# Shaping a nanobody against the copper chaperone PCu(A)C

The target is the copper chaperone PCu(A)C from Bacteriovoracales, possibly one domain of it. Its site spans strands and loops, mixing methionines, histidines and phenylalanines with a stretch of small residues and a few charges.

Target sequence: MKTIISTFLMSATLFAGAITAKDPYVRVMPPGASASAGFVVFENSSDKDIKIIGANTDFAGTTELHTHEIKEGIMQMRKVESMTVPAKGKLVLKPHGKHLMFFDLKKNLKPNDKVQIKFKLSNDETLDATFMARDLKSKH

Starting nanobody: QVQLVESGGALVQPGGSLRLSCAASGFLISGAVLRWYRQAPGKEREWVAGMIGRTGKTSYEDSVKGRFTISRDDARNTVYLQMNSLKPEDTAVYYCNVFMWEDYWGQGTQVTVSS

In silico complex, binder last:
Amino acid sequence: MKTIISTFLMSATLFAGAITAKDPYVRVMPPGASASAGFVVFENSSDKDIKIIGANTDFAGTTELHTHEIKEGIMQMRKVESMTVPAKGKLVLKPHGKHLMFFDLKKNLKPNDKVQIKFKLSNDETLDATFMARDLKSKH
Amino acid sequence: QVQLVESGGALVQPGGSLRLSCAASGFLISGAVLRWYRQAPGKEREWVAGMIGRTGKTSYEDSVKGRFTISRDDARNTVYLQMNSLKPEDTAVYYCNVFMWEDYWGQGTQVTVSS
Repeated sequence: MKTIISTFLMSATLFAGAITAKDPYVRVMPPGASASAGFVVFENSSDKDIKIIGANTDFAGTTELHTHEIKEGIMQMRKVESMTVPAKGKLVLKPHGKHLMFFDLKKNLKPNDKVQIKFKLSNDETLDATFMARDLKSKH
Repeated sequence: QVQLVESGGALVQPGGSLRLSCAASGFLISGAVLRWYRQAPGKEREWVAGMIGRTGKTSYEDSVKGRFTISRDDARNTVYLQMNSLKPEDTAVYYCNVFMWEDYWGQGTQVTVSS
């Protein structure tokens, strides 16, 4: 664990630039499941829009950026190439909205496991974030 | 709203075959992660097979590889599980699952493999 700003940011990634990650988590899935989802709030302290243009992690073979879409009353999720964190603003990744998808999971996550996710940014920087695995109730 | 309705569960003899169907409404299966789970009496629900809707890439639990095949029909918005060479150990309630940002489940369909 690198400590760049402060040791009291226990659940957040170490800050290394203008973009920070707030309340990051990944879904705990039943054993053997090959896909999961992740959620986070990105905050941008700079005066410039910054895009999240990619993500990767050792616990999954592929990480994708996705959005929620309703078209003619039909729900779907769709891969996107980037997501903008507005200048002095936030980008919220949440259920029924923009989110991360993880495919080809390489381990079975348990509640409170920590995983590292690296984000590529449009300003040629990266953001490393520690995501907490959470066991959320499924909808009926 | 998302709905999943499984059908096709039956009593079959060892070595037999079944095809389970899962009719989906409220979303496009091509845009979701499609899965089959099963739950045997007294056991935890376990993952059986999956397909990434966008790419068609499939995956299987080791004990069913070569015997079970997940497939889909986009025009009918329906997911299938073809189960061949059935064994008594395959006896379970089979559940269709769709994952997008959270799980959606069907009601389950009973498969019993017994002589």

All structures and outcomes here are computed predictions, not measurements. Residues are numbered sequentially along each chain, without an antibody scheme. Each candidate makes replacements in the parent sequence, the best binder so far.

## 1. F99N

How would you describe the predicted impact of F99N on binding?

Strongly negative, so the parent sequence stays. In binder CDR3, Phe99 rests against target Met29, Ser36, Ala37 and Met101. With asparagine, no reliable complex emerges, suggesting that a small polar group cannot cover this mostly nonpolar patch.

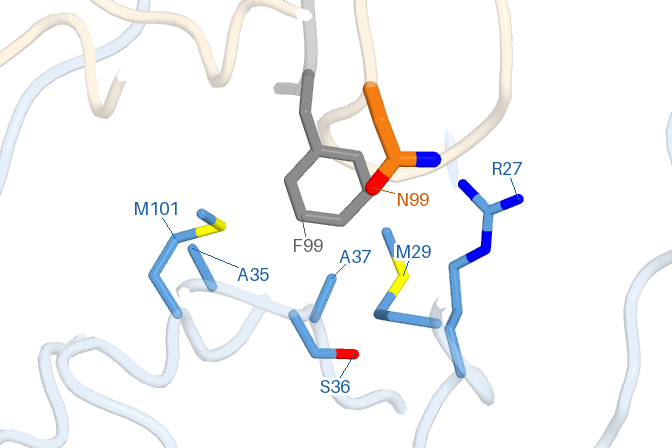
F99N beside target Arg27, Met29, Ala35, Ser36, Ala37 and Met101, with the old side chain gray, the new orange and target residues blue. Throughout, dashed lines are the polar contacts of just the one model drawn; the text goes by what most predictions agree on, which may be fewer bonds.

## 2. G26S

Would G26S strengthen the binder's modelled grip?

No, predicted binding stays roughly where it was, and serine is not kept. This CDR1 position hydrogen-bonds to target Met75 backbone to backbone either way, which may be why the side chain matters little.

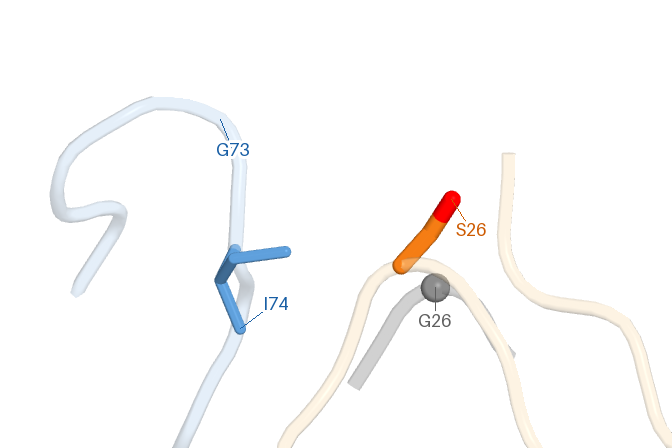
G26S near target Gly73 and Ile74.

## 3. F27V

Is it true that F27V would leave predicted binding unaffected?

No, it is expected to rise, and this becomes the parent sequence. In CDR1, Phe27 leans on target Met75, whereas valine only grazes Ile74 and Met75. Binder Leu28 trades target Ile74 for Gln76, which binder Met100 also reaches. The smaller side chain may let its neighbours settle better.

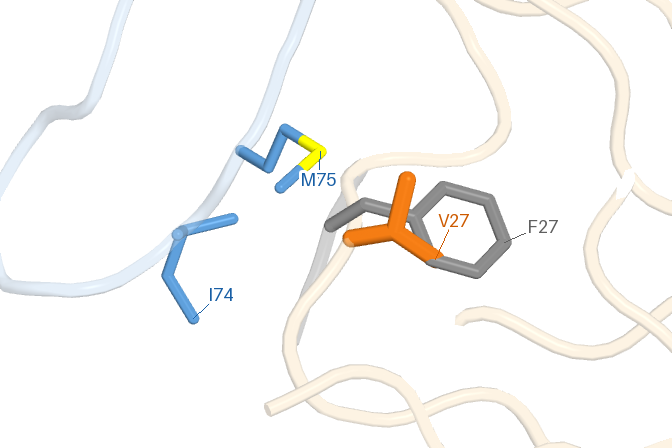
F27V near target Ile74 and Met75.

## 4. E102G

Could you say whether E102G is favourable for predicted binding?

It is unfavourable and is dropped. In the parent sequence, CDR3's Glu102 hydrogen-bonds to target His96 and forms a salt bridge with target Lys139. Glycine does neither, and binder Trp101 also loses its bond to His96. These lost polar links probably account for the decline.

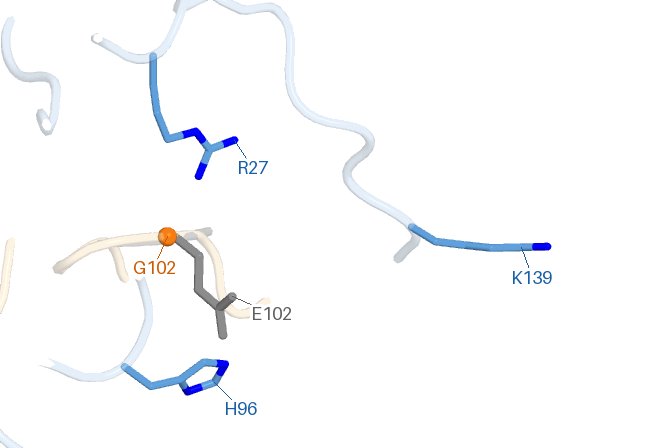
E102G with target Arg27, His96 and Lys139.

## 5. V27E and F99Y

What impact are V27E and F99Y expected to have on binding?

A strongly negative one, and neither is kept. The binder can no longer be placed with confidence. Glutamate brings charge where valine skirted target Ile74 and Met75, while tyrosine adds a hydroxyl to the ring facing target Met29 and Met101. Either could disturb a nonpolar surface.

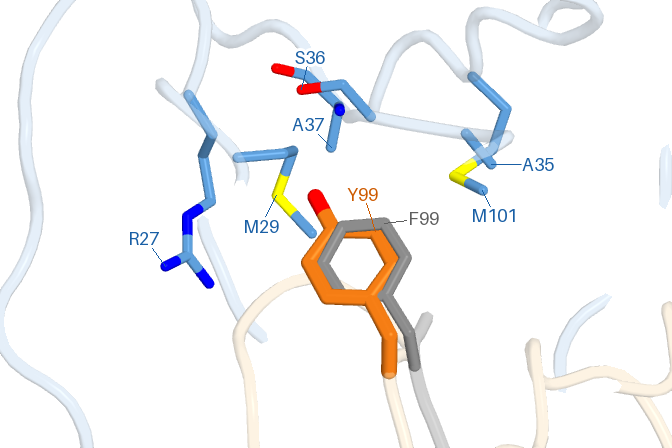
F99Y with target Arg27, Met29, Ala35, Ser36, Ala37 and Met101.

## 6. S59T

Would S59T tighten the predicted hold on the target?

No, it is about the same, and the parent sequence stands. In CDR2, Ser59 hydrogen-bonds to target Ser34; threonine lies against it instead, apparently an even trade.

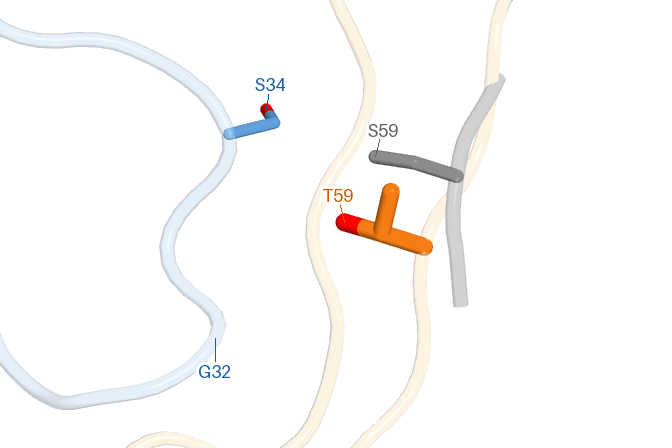
S59T near target Gly32 and Ser34.

## 7. R54K and E102Y

Would R54K with E102Y leave computed binding unchanged?

No, it drops, so both are set aside. In CDR2, Lys54 preserves arginine's salt bridge to target Glu64. Binder Tyr102 touches target Pro95 and His96 but gives up glutamate's hydrogen bond and salt bridge. That echoes E102G, though the two replacements are not separated.

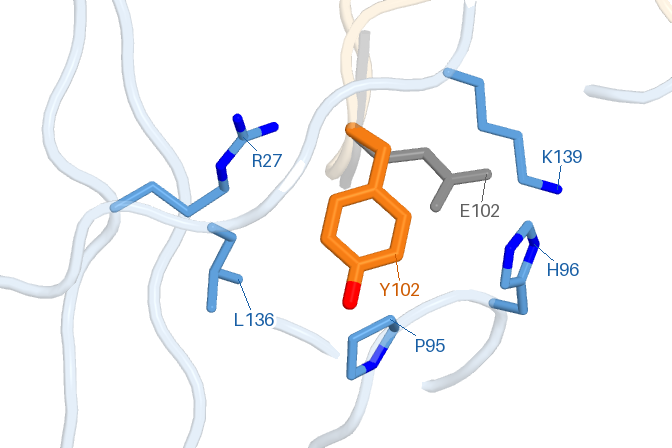
E102Y with target Arg27, Pro95, His96, Leu136 and Lys139.

## 8. W101Y and D103T

Are W101Y and D103T a favourable pair for modelled binding?

No, they are unfavourable and are not retained. In CDR3, Trp101 nestles among target Phe39, His68, Met75, Pro95, His96 and His99. Tyrosine adds a hydrogen bond to His68 but misses Met75. Binder Thr103 bonds to the backbone of target Lys139, but aspartate's salt bridge to target Arg27 disappears. Either loss may outweigh the new bonds.

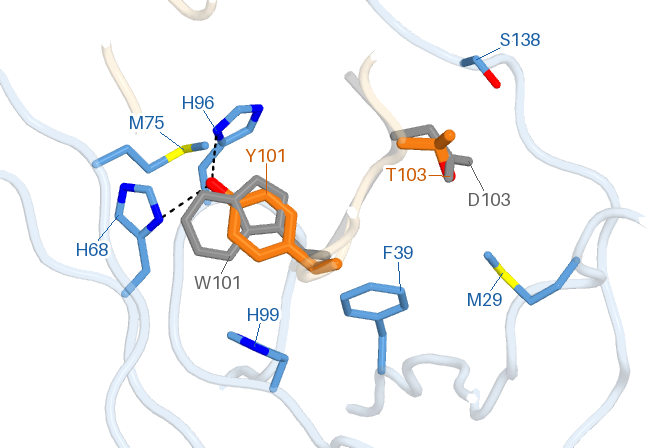
W101Y and D103T with target Met29, Phe39, His68, Met75, His96, His99 and Ser138.

## 9. V27F and D103E

How would V27F and D103E affect predicted binding?

Very negatively, so the parent sequence stays. Binder Phe27 returns to target Met75, undoing an earlier gain. Binder Glu103 keeps its charge but meets target Met29 instead of pairing with Arg27, suggesting that this salt bridge depends on side-chain length too.

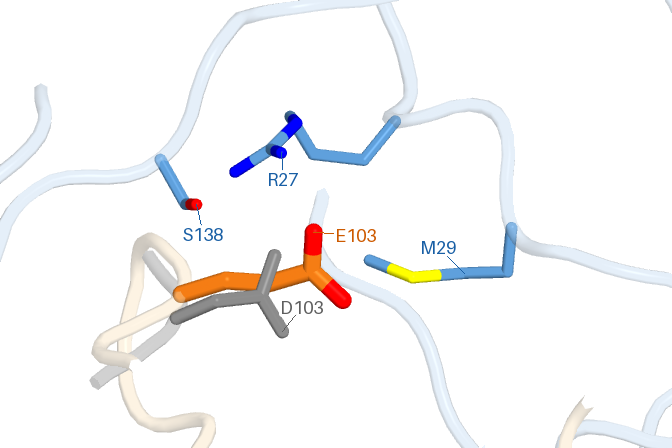
D103E with target Arg27, Met29 and Ser138.

## 10. V33F and W101V

Would V33F and W101V strengthen the computed grip?

No, they weaken it greatly and are discarded. No dependable binding arrangement is predicted. Valine probably cannot fill the histidine-lined space that binder Trp101 occupied, and phenylalanine may crowd the spot where CDR1's Val33 met target Ala35.

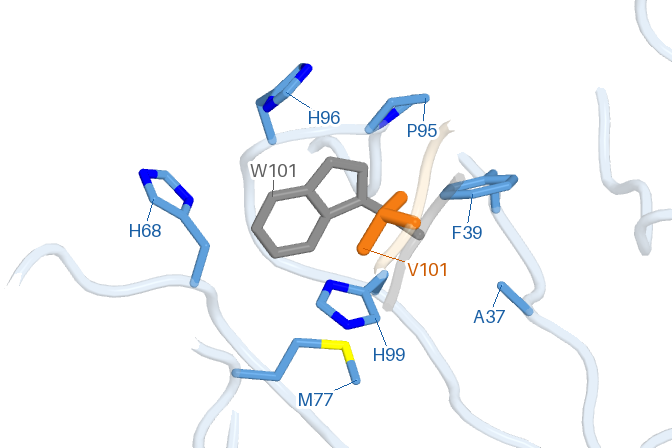
W101V with target Ala37, Phe39, His68, Met77, Pro95, His96 and His99.

## 11. R35M and S59Y

Is predicted binding indifferent to R35M with S59Y?

No, it rises, and both enter the parent sequence. In CDR1, Met35 surrenders arginine's hydrogen bond to the backbone of target Ala35 and makes only faint contact. Binder Tyr59 exchanges serine's hydrogen bond for packing against target Ser34 and Asp104. Binder Gly31 gains a backbone bond to target Met77, while binder Lys57 loses its salt bridge to Asp104. Better surface fit may explain the gain, but neither replacement can be credited alone.

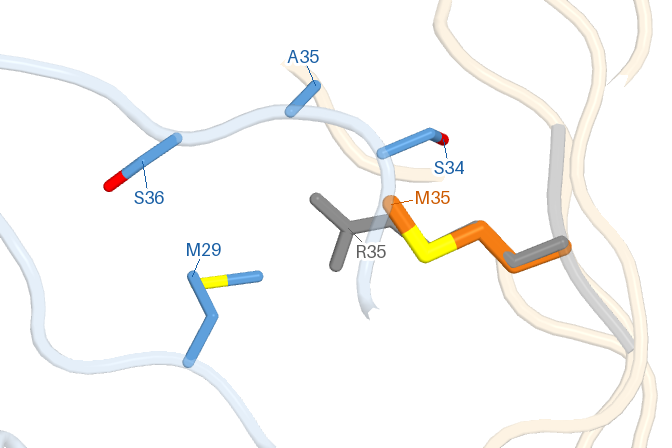
R35M with target Met29, Ser34, Ala35 and Ser36.

## 12. M35F and I52V

Could you say whether M35F and I52V favour binding in the prediction?

Yes, and both are carried forward. Binder Phe35 sits against target Ala35, which methionine hardly reached, while CDR2's Val52 keeps isoleucine's contact with target Phe103. The ring plausibly fills a gap over small residues, although its effect is not isolated.

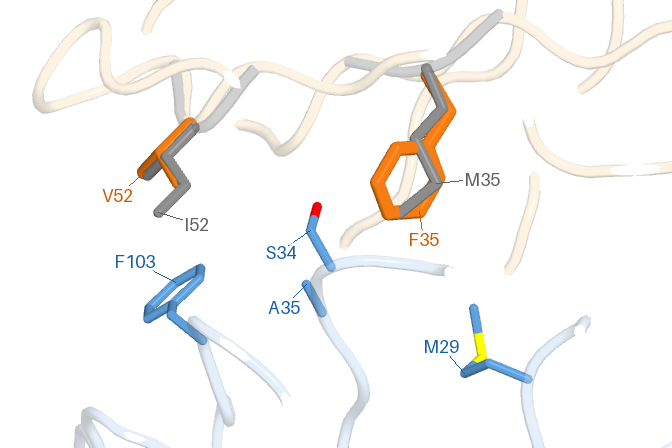
M35F and I52V with target Met29, Ser34, Ala35 and Phe103.

## 13. V33W

How would you describe the expected effect of V33W on binding?

Strongly negative, so valine stays. Binder Val33 touches target Ala35 and Phe103; tryptophan adds Met77, Met101 and a hydrogen bond to Ser34. However, binder Leu28 and Gly31 lose their backbone bonds to target Met75 and Met77. The bulk seems to pry CDR1 off that strand.

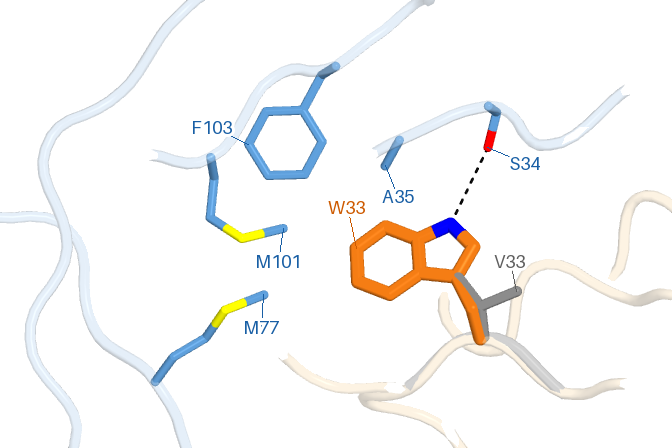
V33W, with the old binder laid onto the new pose, beside target Ser34, Ala35, Met77, Met101 and Phe103.

## 14. F35Y and R54K

Would F35Y and R54K firm up the predicted grip?

No, they weaken it sharply, and neither is kept. Binder Tyr35 hydrogen-bonds to target Ser34 and Ala35, replacing phenylalanine's nonpolar contact. This time binder Lys54 fails to pair with target Glu64, and binder Gly31 loses its backbone bond. The hydroxyl may shift the binder, but lysine could share the blame.

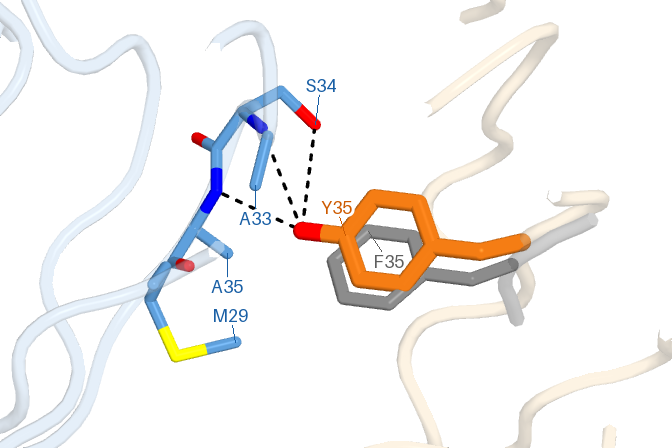
F35Y with target Met29, Ala33, Ser34 and Ala35.

## 15. Y104A

Is it true that Y104A would leave modelled binding unaffected?

No, it falls steeply, so tyrosine remains. CDR3's Tyr104 merely brushes target Met75 and His96, and alanine makes no lasting contact, so direct contacts do not explain the size of the fall. Binder Gly31, Val33 and Met100 each lose an interaction, hinting that the ring supports the loops.

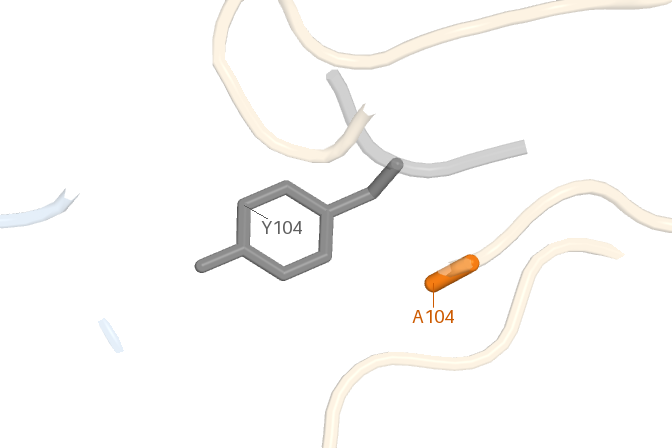
Y104A, with the old binder laid onto the new pose and no target residue close enough to draw.

## 16. A32M and M100N

Are A32M and M100N favourable for predicted binding?

No, they are highly unfavourable, and the parent sequence stands. CDR3's Met100 lies along target Met75, Gln76 and Met77; asparagine leaves them for target Phe39. In CDR1, Met32 reaches that same stretch, which alanine scarcely touched. Either it cannot substitute for Met100 or its own bulk interferes.

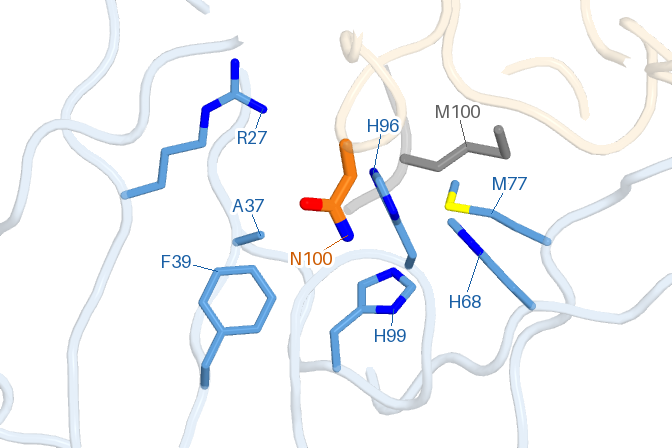
M100N with target Arg27, Ala37, Phe39, His68, Met77, His96 and His99.

## What does this target want from a binder?

The best design is candidate 12, carrying F27V, R35F, I52V and S59Y relative to the start. It is predicted to bind far better, with a confidently modelled interface.

Final sequence: QVQLVESGGALVQPGGSLRLSCAASGVLISGAVLFWYRQAPGKEREWVAGMVGRTGKTYYEDSVKGRFTISRDDARNTVYLQMNSLKPEDTAVYYCNVFMWEDYWGQGTQVTVSS

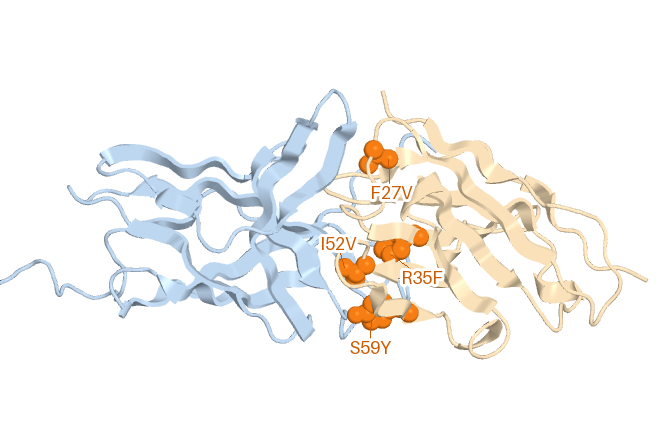
The final complex, with the target pale blue, the binder pale orange and side chains that differ from the start as orange spheres.

The predictions favour a hydrophobic CDR3 core: Phe99 against target Met29 and Met101, Met100 along target Met75 to Met77, and Trp101 among the target's histidines. Beside these they favour acidic side chains, binder Glu102 at target His96 and binder Asp103 at target Arg27, along with the binder's Tyr104 ring.

In CDR1, they favour backbone pairing with target Met75 and Met77, compact valines at 27 and 33, and phenylalanine at 35. The preferred CDR2 has Val52 on target Phe103, Arg54 paired with target Glu64, and Tyr59 over target Ser34 and Asp104. Several of these preferences rest on paired replacements only.

The predictions disfavour a small polar residue at binder position 99, stripping the side chain from 102 or 104, and bulk at 33, where extra contacts come at the expense of CDR1's backbone hydrogen bonds.